A helical aspartate, paired with an arginine from the antibody's CDR-H3, marks the modelled binding site on the target, a putative pterin-4-alpha-carbinolamine dehydratase. A histidine, leucines and several glutamates surround it.

Target sequence: MTAQSQQKLSERKCAACSGQVEKLTAGEQLHLLDQLSEWSIENSHHLEKDYKFKNFKDALDWLNKIAEISEEENHHPDLYVGWGKVGIKIWTHKVDGLTTNDFILAAKIDQAENNKQ

Starting antibody Fv: VH: EVQLQESGPSLVKPSQTLSLTCSVTGDSQTNLVWSWIRKFPGNKLEYMGYILRKDKTGYHPSLKSRISITRDTSKNQYYLQLNSVTTEDTATYYCARIPVEYWGQGTSVTVSS VL: DIVLTQSPATLSVTPGDSVSLSCRASQSLSQSLHWYQQKSHESPRLLIKYIKYLISGIPSRFSGSGSGTDFTLSINSVETEDFGMYFCQQSDTEISTFGGGTKLEIK

Backbone model:
């Protein structure tokens, strides 16, 4: 944990993955999950969240918002879109699993979702 | 502000099932990780297990065969079920939020004939 | 399982003394080591999370330090309300574990 471990995830910045990114312990994943809204951890490997919308355009608009956040953080999820739905999977490929960056991105996506409402 | 309150029987006979309820106010339980912890006579604390989103659970290895943690999101309640209790299950039982910043008041349970 | 060994089991002191409570882990921990106080007939109260981060509302006479396997809770100038049980907890693993506790009592 860095000196920023007390800061809310949504207020943190993703760290560069250049060689100091460490895979989280199972307990650390559970602790960080507490700060997220409706995400699930799949096989201790990735974060997953699904969204539903009334039409394809609303889904595409949300997907584009996620893409903006992902570019700003320089951390990129797998995104899936269909009629009235968006799916997200987030993990750190370098460690083939979960790091704090994955949770930071998820928290910022949650914050953007709350600001829409 | 999160508030937790345990409830259930204070006396259970050996071989019976201990059932406890944790009632939560001031928070949504849909994305939260909730735990059951017990304190034995002699002040030893044991983390019994947790339940998280989509009802995924994790249990202490010594309890796996007889513990069940469940929830009812419509009632904002979490449940502990411990089967086949013995006098060694006599303890004060707490529900708590992970990371453990919030503890319930605790409920004392005696397992005795 | 990560075993946490707290020492001493009992520490008898006079108000005003400064003390250190030890927690030793059987394996190296990342940063998920926390300290609790429990007074008689009360629920545990979180004092310090992640080794050294003092919880809001906890007096500044409490501090935490350590790394790897060795961790310390320090109380500078013990006050009468500080007597009670102190527990360390690790949450690096899916199933957390607690130390056996240190009883801080009046001499």
């Amino acid at each position: 944990m860095t000196a920023q471990s007390q800061q809310k995830l949504s207020e943190r910045k993703c760290a560069a993955c250049s060689g100091q990114v460490e895979k989280l312990t199972a307990g650390e994943q559970l602790h960080l999950l507490d700060q997220l809204s409706e995400w699930s951890i799949e096989n201790s490997h990735h974060l997953e969240k699904d969204y539903k919308f009334k039409n394809f355009k609303d889904a595409l608009d949300w997907l584009n918002k996620i893409a903006e956040i992902s570019e700003e953080e320089n951390h990129h999820p797998d995104l899936y879109v269909g009629w009235g739905k968006v799916g997200i999977k987030i993990w750190t490929h370098k460690v083939d699993g979960l790091t704090t960056n994955d949770f930071i991105l998820a928290a910022k996506i949650d914050q953007a979702e709350n600001n829409k409402q | 502000e999160v508030q937790l309150q345990e409830s259930g029987p204070s006396l259970v006979k050996p071989s019976q099932t201990l059932s406890l309820t944790c009632s939560v106010t001031g928070d949504s339980q849909t994305n939260l990780v909730w735990s059951w912890i017990r304190k034995f006579p002699g002040n030893k604390l044991e983390y019994m297990g947790y339940i998280l989103r989509k009802d995924k659970t994790g249990y202490h290895p010594s309890l796996k065969s007889r513990i069940s943690i469940t929830r009812d999101t419509s009632k904002n309640q979490y449940y502990l079920q411990l089967n086949s209790v013995t006098t060694e299950d006599t303890a004060t039982y707490y529900c708590a939020r992970i990371p453990v910043e919030y503890w319930g008041q605790g409920t004392s349970v005696t397992v005795s004939s | 399982d990560i075993v946490l060994t707290q020492s001493p089991a009992t520490l008898s002191v006079t108000p005003g003394d400064s003390v250190s409570l030890s927690c030793r882990a059987s394996q190296s921990l990342s940063q998920s080591l926390h300290w609790y106080q429990q007074k008689s007939h009360e629920s545990p109260r979180l004092l310090i999370k992640y080794i050294k981060y003092l919880i809001s509302g906890i007096p500044s006479r409490f501090s935490g330090s350590g790394s790897g396997t060795d961790f310390t809770l320090s109380i500078n100038s013990v006050e009468t309300e500080d007597f009670g049980m102190y527990f360390c907890q690790q949450s690096d693993t899916e199933i957390s574990t607690f130390g056996g506790g240190t009883k801080l009592e009046i001499k």

All structures and effects are computational predictions, and none is confirmed by experiment. Antibody residues carry H: or L: for the heavy or light chain, target residues have no prefix, and numbering is sequential along each chain. Each design is compared with the reference, the best so far, initially the starting Fv.

Design 1, H:p.Thr30Arg, replaces a CDR-H1 threonine that grazes Glu38. The substitution is predicted to be tolerated, with no clear change, and is not kept. The arginine only brushes Asp34, apparently leaving its charge without a close partner.

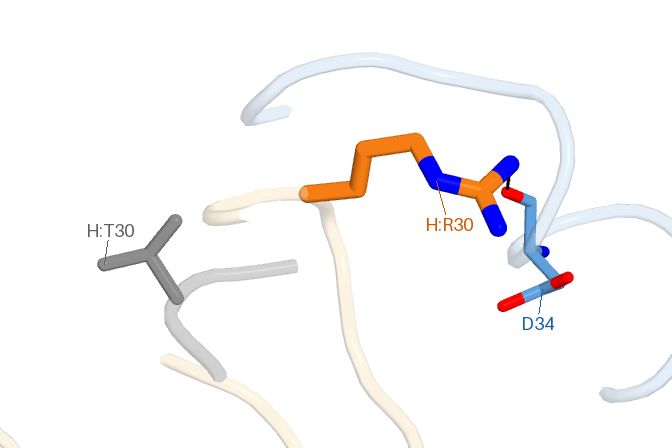
H:p.Thr30Arg near Asp34, with the old binder overlaid on the new pose (old side chain gray, new orange, target residues blue). Each close-up shows one of several predicted models, with close polar atoms joined by dashes; only those that persist from model to model count as bonds in the text.

Design 2 is H:p.Asn31Ser + H:p.Arg53Tyr + L:p.Ser30Leu. H:Asn31 rests against Glu38, H:Arg53 in CDR-H2 holds that residue by a salt bridge and a hydrogen bond to its backbone, and L:Ser30 in CDR-L1 hydrogen-bonds to Glu28. The set is predicted to be severely damaging. No reliable pose emerges, so weakened polar anchoring at both glutamates is only a possible explanation.

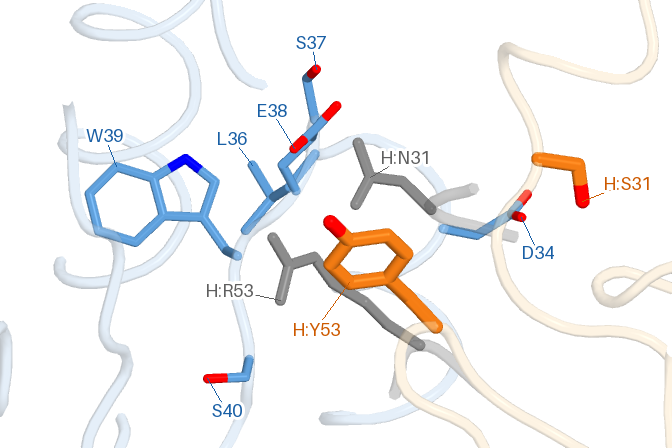
H:p.Asn31Ser + H:p.Arg53Tyr overlaid on the reference pose, near Asp34 and Leu36 to Ser40.

Design 3, L:p.Asp92Tyr, alters a CDR-L3 aspartate whose backbone bonds to Thr25 and Gly27 while its carboxylate lies near Glu28. This is predicted to be advantageous and becomes the reference. Tyrosine keeps the backbone bonds and lies against Thr25 and Glu28. Relief of charge repulsion, perhaps helped by the added packing, probably outweighs losing the H:Arg53 salt bridge and the L:Ser30 hydrogen bond.

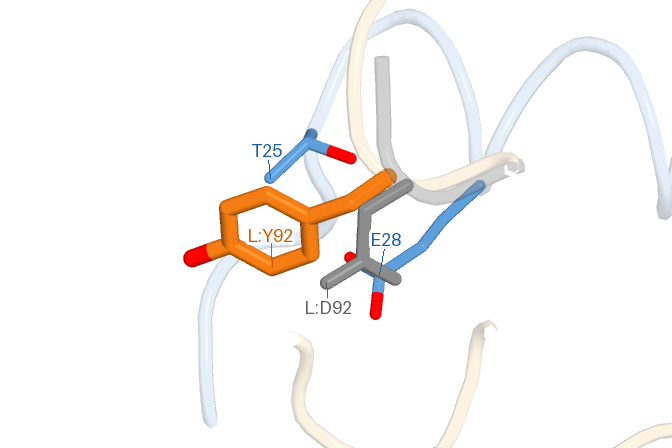
L:p.Asp92Tyr beside Thr25 and Glu28.

Design 4 combines H:p.Tyr50Met + H:p.Arg53Leu + L:p.Leu54Gln. H:Tyr50 contacts Leu30, H:Arg53 bonds to the Glu38 backbone, and L:Leu54 in CDR-L2 meets Ala3 and Gln4. The prediction is a severely damaging effect. The complex cannot be placed with confidence, and no single substitution can be blamed.

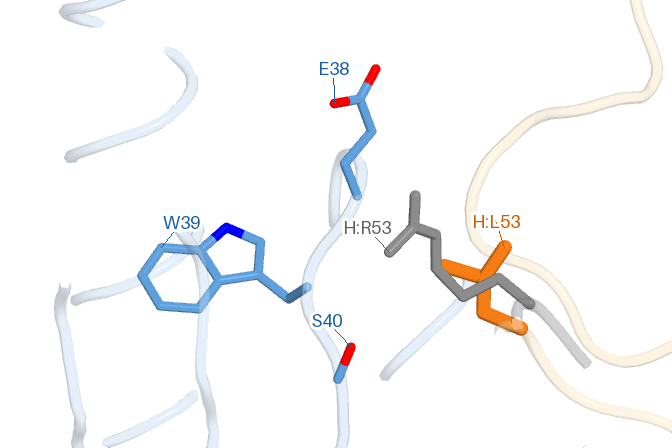
H:p.Arg53Leu overlaid on the reference pose, near Glu38, Trp39 and Ser40.

Design 5, H:p.Pro99Ser, replaces a CDR-H3 proline lying against Asp34. Predicted to be advantageous, it becomes the reference. Serine touches His31 and Asp34 and hydrogen-bonds to the latter, while H:Leu52 settles against Leu30 and Leu33. The likely benefit is a small hydrogen-bond donor beside the aspartate, where proline offers none.

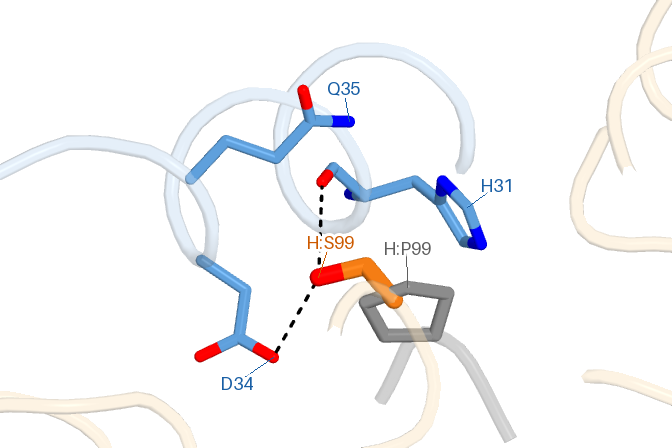
H:p.Pro99Ser beside His31, Asp34 and Gln35.

Design 6 is H:p.Val100Lys + L:p.Ser32Leu + L:p.Lys52Ser + L:p.Glu94Ala. The original residues make only glancing contacts, near Asp34, Glu28, Gln4 and Ala26 respectively. Together the substitutions are predicted to be damaging. H:Lys100 finds no stable partner, L:Leu32 presses against Glu28, and CDR-L2 loses packing on Ala3, Gln4 and Gln6. Covering a carboxylate with leucine may be costly, although that effect is not isolated.

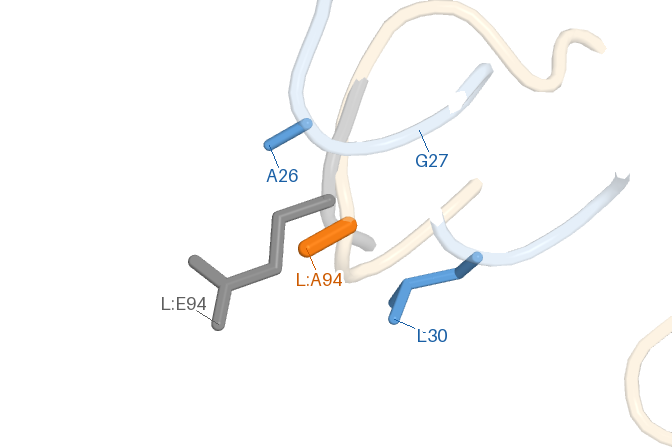
L:p.Glu94Ala near Ala26, Gly27 and Leu30.

Design 7 introduces L:p.Lys52Ser + L:p.Tyr53Thr + L:p.Ser91Val. L:Lys52 skims Gln4, L:Tyr53 lies along Gln4 to Gln6, and L:Ser91 touches His31 and shares a backbone hydrogen bond with Glu28. A damaging effect is predicted. Threonine reaches only Gln6, valine keeps His31 without the backbone bond, and L:Leu54 releases Ala3 and Gln4. A looser hold on the target's N-terminal segment plausibly contributes.

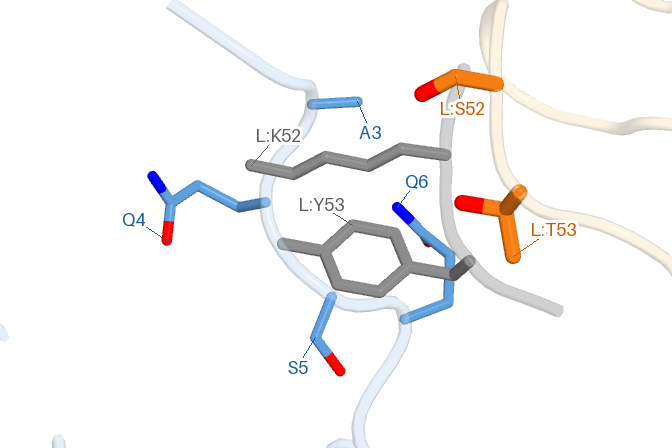
L:p.Lys52Ser + L:p.Tyr53Thr alongside Ala3 to Gln6.

Design 8, H:p.Ser99Lys, exchanges the serine that touches His31 and hydrogen-bonds to Asp34. Lysine is predicted to be damaging. It still contacts both residues, but the hydrogen bond disappears, as does H:Leu52 packing. No salt bridge forms, suggesting that fit matters more here than opposite charge.

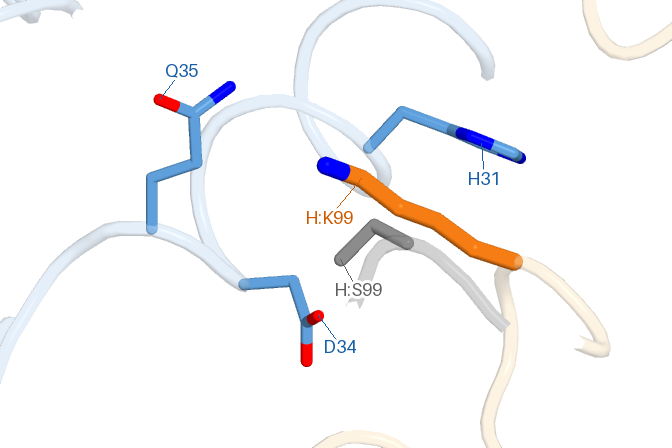
H:p.Ser99Lys beside His31, Asp34 and Gln35.

Design 9, H:p.Ser99Thr + L:p.Ser32Asn + L:p.Tyr53Glu, changes the same serine, another at the edge of Glu28, and the tyrosine along Gln4 to Gln6. The combination is predicted to be damaging. The pose shifts, and although L:Asn32 hydrogen-bonds to Glu28, H:Thr99 lacks the bond to Asp34 and L:Glu53 scarcely reaches the target. These losses may outweigh the new bond.

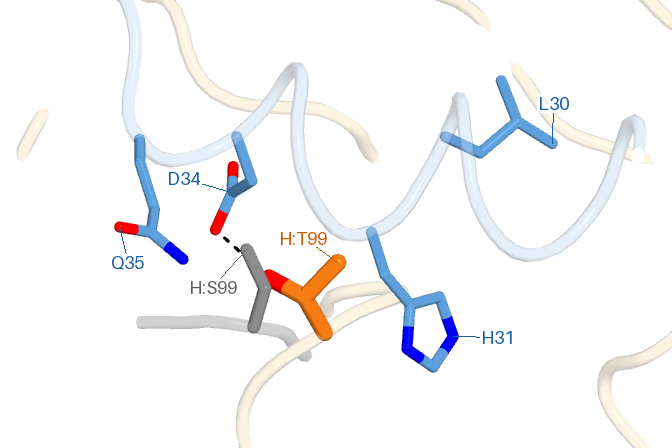
H:p.Ser99Thr among Leu30, His31, Asp34 and Gln35.

Design 10 applies H:p.Thr30Arg to design 5, still the reference, where the threonine has no consistent target contact. It is predicted to be tolerated, with essentially no change, and is not retained. Arginine hydrogen-bonds to Ser37 and pairs its backbone with that of Glu38, so the contacts leave the lack of gain unexplained.

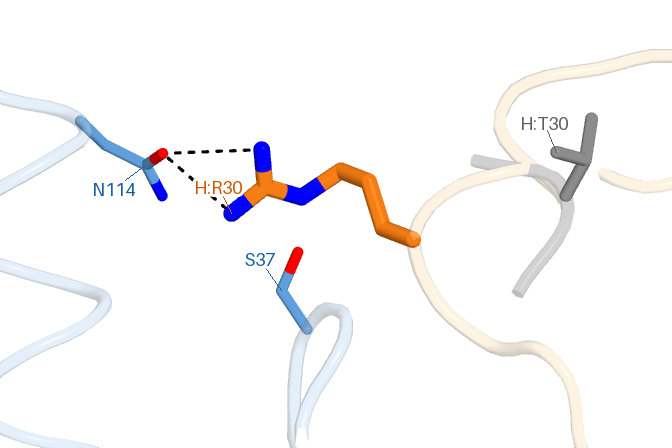
H:p.Thr30Arg near Ser37 and Asn114, with the old binder overlaid on the new pose.

Design 11 is H:p.Ser99Phe + L:p.Tyr53Ile + L:p.Leu54Ile, affecting the serine bonded to Asp34 and the CDR-L2 pair covering Ala3 to Gln6. The predicted result is damaging. Phenylalanine touches His31 and Asp34 without the hydrogen bond, and both isoleucines largely disengage. Either loss could contribute.

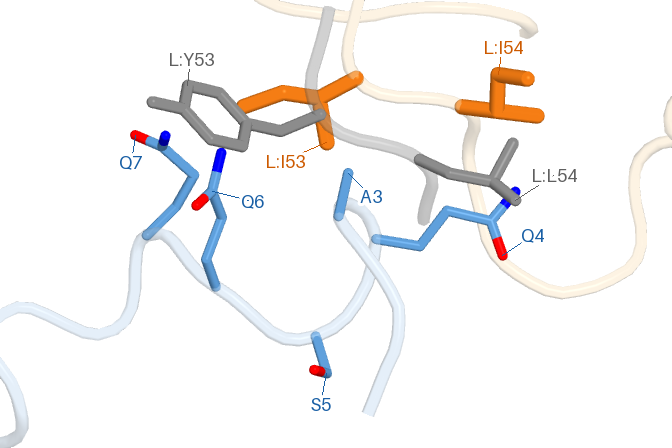
L:p.Tyr53Ile + L:p.Leu54Ile alongside Ala3 to Gln7.

Design 12 combines H:p.Leu52Ala + H:p.Arg53Tyr + L:p.Ser91Val + L:p.Tyr92Lys. H:Leu52 contacts Leu30 and Leu33, H:Arg53 engages Glu38, and the light-chain pair meets Thr25, Gly27, Glu28 and His31. The set is predicted to be tolerated, about level with the reference, which stays. H:Tyr53 lies against Glu38 and Trp39, and L:Lys92 preserves the backbone bonds, but H:Ala52 hardly reaches Leu33 and the H:Lys54 salt bridge to Glu42 is lost. Gains and losses may cancel.

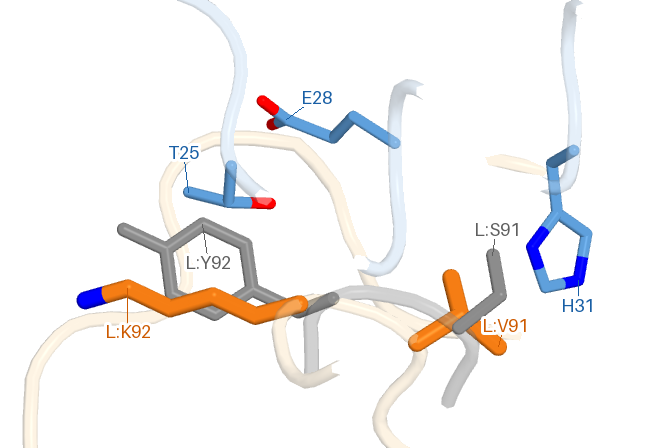
L:p.Ser91Val + L:p.Tyr92Lys near Thr25, Glu28 and His31.

Design 13 is H:p.Asn31Ser + H:p.Leu32Gly + L:p.Ser30Arg + L:p.Glu94Ala. H:Asn31 rests on Glu38, while the others sit loosely by Asp34, Glu28 and Ala26 respectively. The group is predicted to be advantageous and gives the new reference. L:Arg30 forms salt bridges with Glu22 and Glu28 and bonds to the Lys23 backbone. H:Ser31 bonds to the Glu38 backbone, L:Ala94 fits against Ala26, and H:Gly32 remains peripheral. Charge pairing is a plausible source of the gain, but the credit cannot be divided.

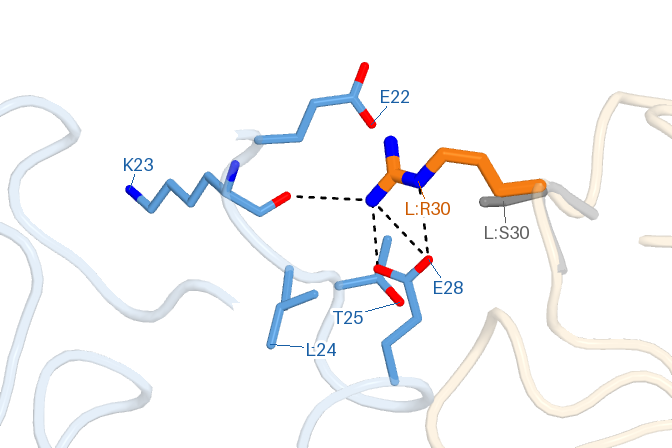
L:p.Ser30Arg near Glu22 to Thr25 and Glu28.

Design 14 makes H:p.Thr30Arg in this reference, where the threonine now contacts Glu38. The substitution is predicted to be tolerated but neutral and is not adopted. Arginine adds a salt bridge to Glu38, whose value may be offset by the cost of desolvating and ordering a long side chain.

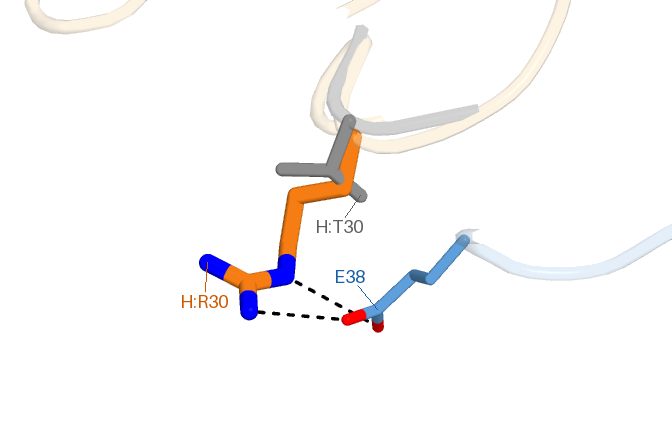
H:p.Thr30Arg beside Glu38.

Design 15 is H:p.Thr30Arg + H:p.Leu52Ala + H:p.Arg53Tyr. H:Thr30 and H:Arg53 both contact Glu38, and H:Leu52 now only grazes Leu30 and Leu33. The combination is predicted to be advantageous and is carried forward. H:Arg30 forms a salt bridge with Glu38, H:Tyr53 covers Glu38 and Trp39, H:Ala52 brushes Leu33, and H:Lys54 switches from Glu42 to Asp50. Because H:Arg30 alone is neutral, the CDR-H2 substitutions probably contribute, perhaps by supplying aromatic packing while CDR-H1 supplies the charge.

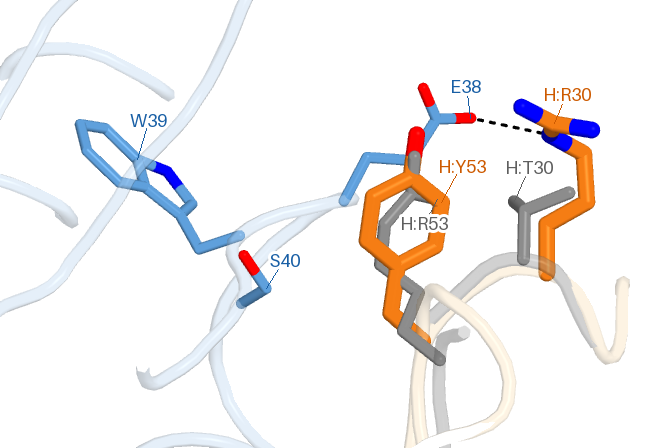
H:p.Thr30Arg + H:p.Arg53Tyr near Glu38, Trp39 and Ser40.

Design 15, which also inherits the substitutions of designs 3, 5 and 13, is the best overall. Its interface is modelled with confidence and is predicted to be far better than the starting one.

Final sequence: VH: EVQLQESGPSLVKPSQTLSLTCSVTGDSQRSGVWSWIRKFPGNKLEYMGYIAYKDKTGYHPSLKSRISITRDTSKNQYYLQLNSVTTEDTATYYCARISVEYWGQGTSVTVSS VL: DIVLTQSPATLSVTPGDSVSLSCRASQSLRQSLHWYQQKSHESPRLLIKYIKYLISGIPSRFSGSGSGTDFTLSINSVETEDFGMYFCQQSYTAISTFGGGTKLEIK

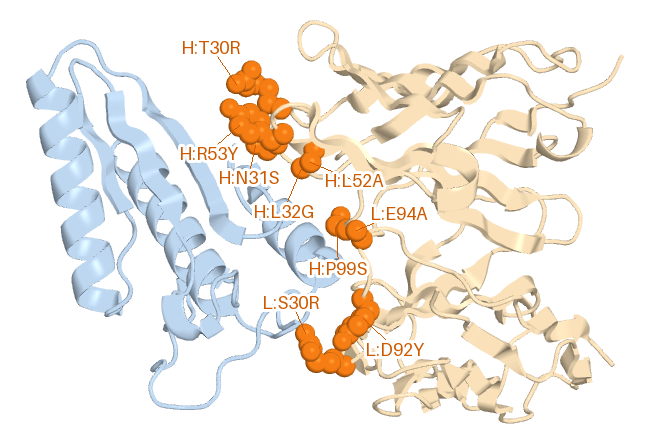
The final complex, with the target pale blue, the antibody pale orange and side chains that differ from the start as orange spheres.

The predictions favor a binder that meets this acidic surface with well-placed positive charges: H:Arg97 at Asp34, L:Arg30 at Glu22 and Glu28, H:Arg30 at Glu38, H:Lys54 at Asp50 and H:Lys56 at Glu42. Nonpolar and aromatic side chains complete the fit, with H:Val33, H:Tyr50 and H:Ile98 on the helix from Leu30 to Asp34, and L:Ala94 on Ala26. H:Ser31 and H:Tyr53 suit the Glu38 region in the final setting, although both also appear in a severely damaging combination.

At L:92, the predictions favor tyrosine over an acid near Glu28, with the backbone bonds to Thr25 and Gly27 intact. At H:99 they favor a small serine over proline or lysine, even though its hydrogen bond is not evident in the final model. They also discourage replacing L:Tyr53 or L:Leu54, though that evidence comes only from combined substitutions and neither is among the final model's main contacts. Adding a positive charge is not enough by itself, and appears to pay only where the neighbouring residues and geometry suit it.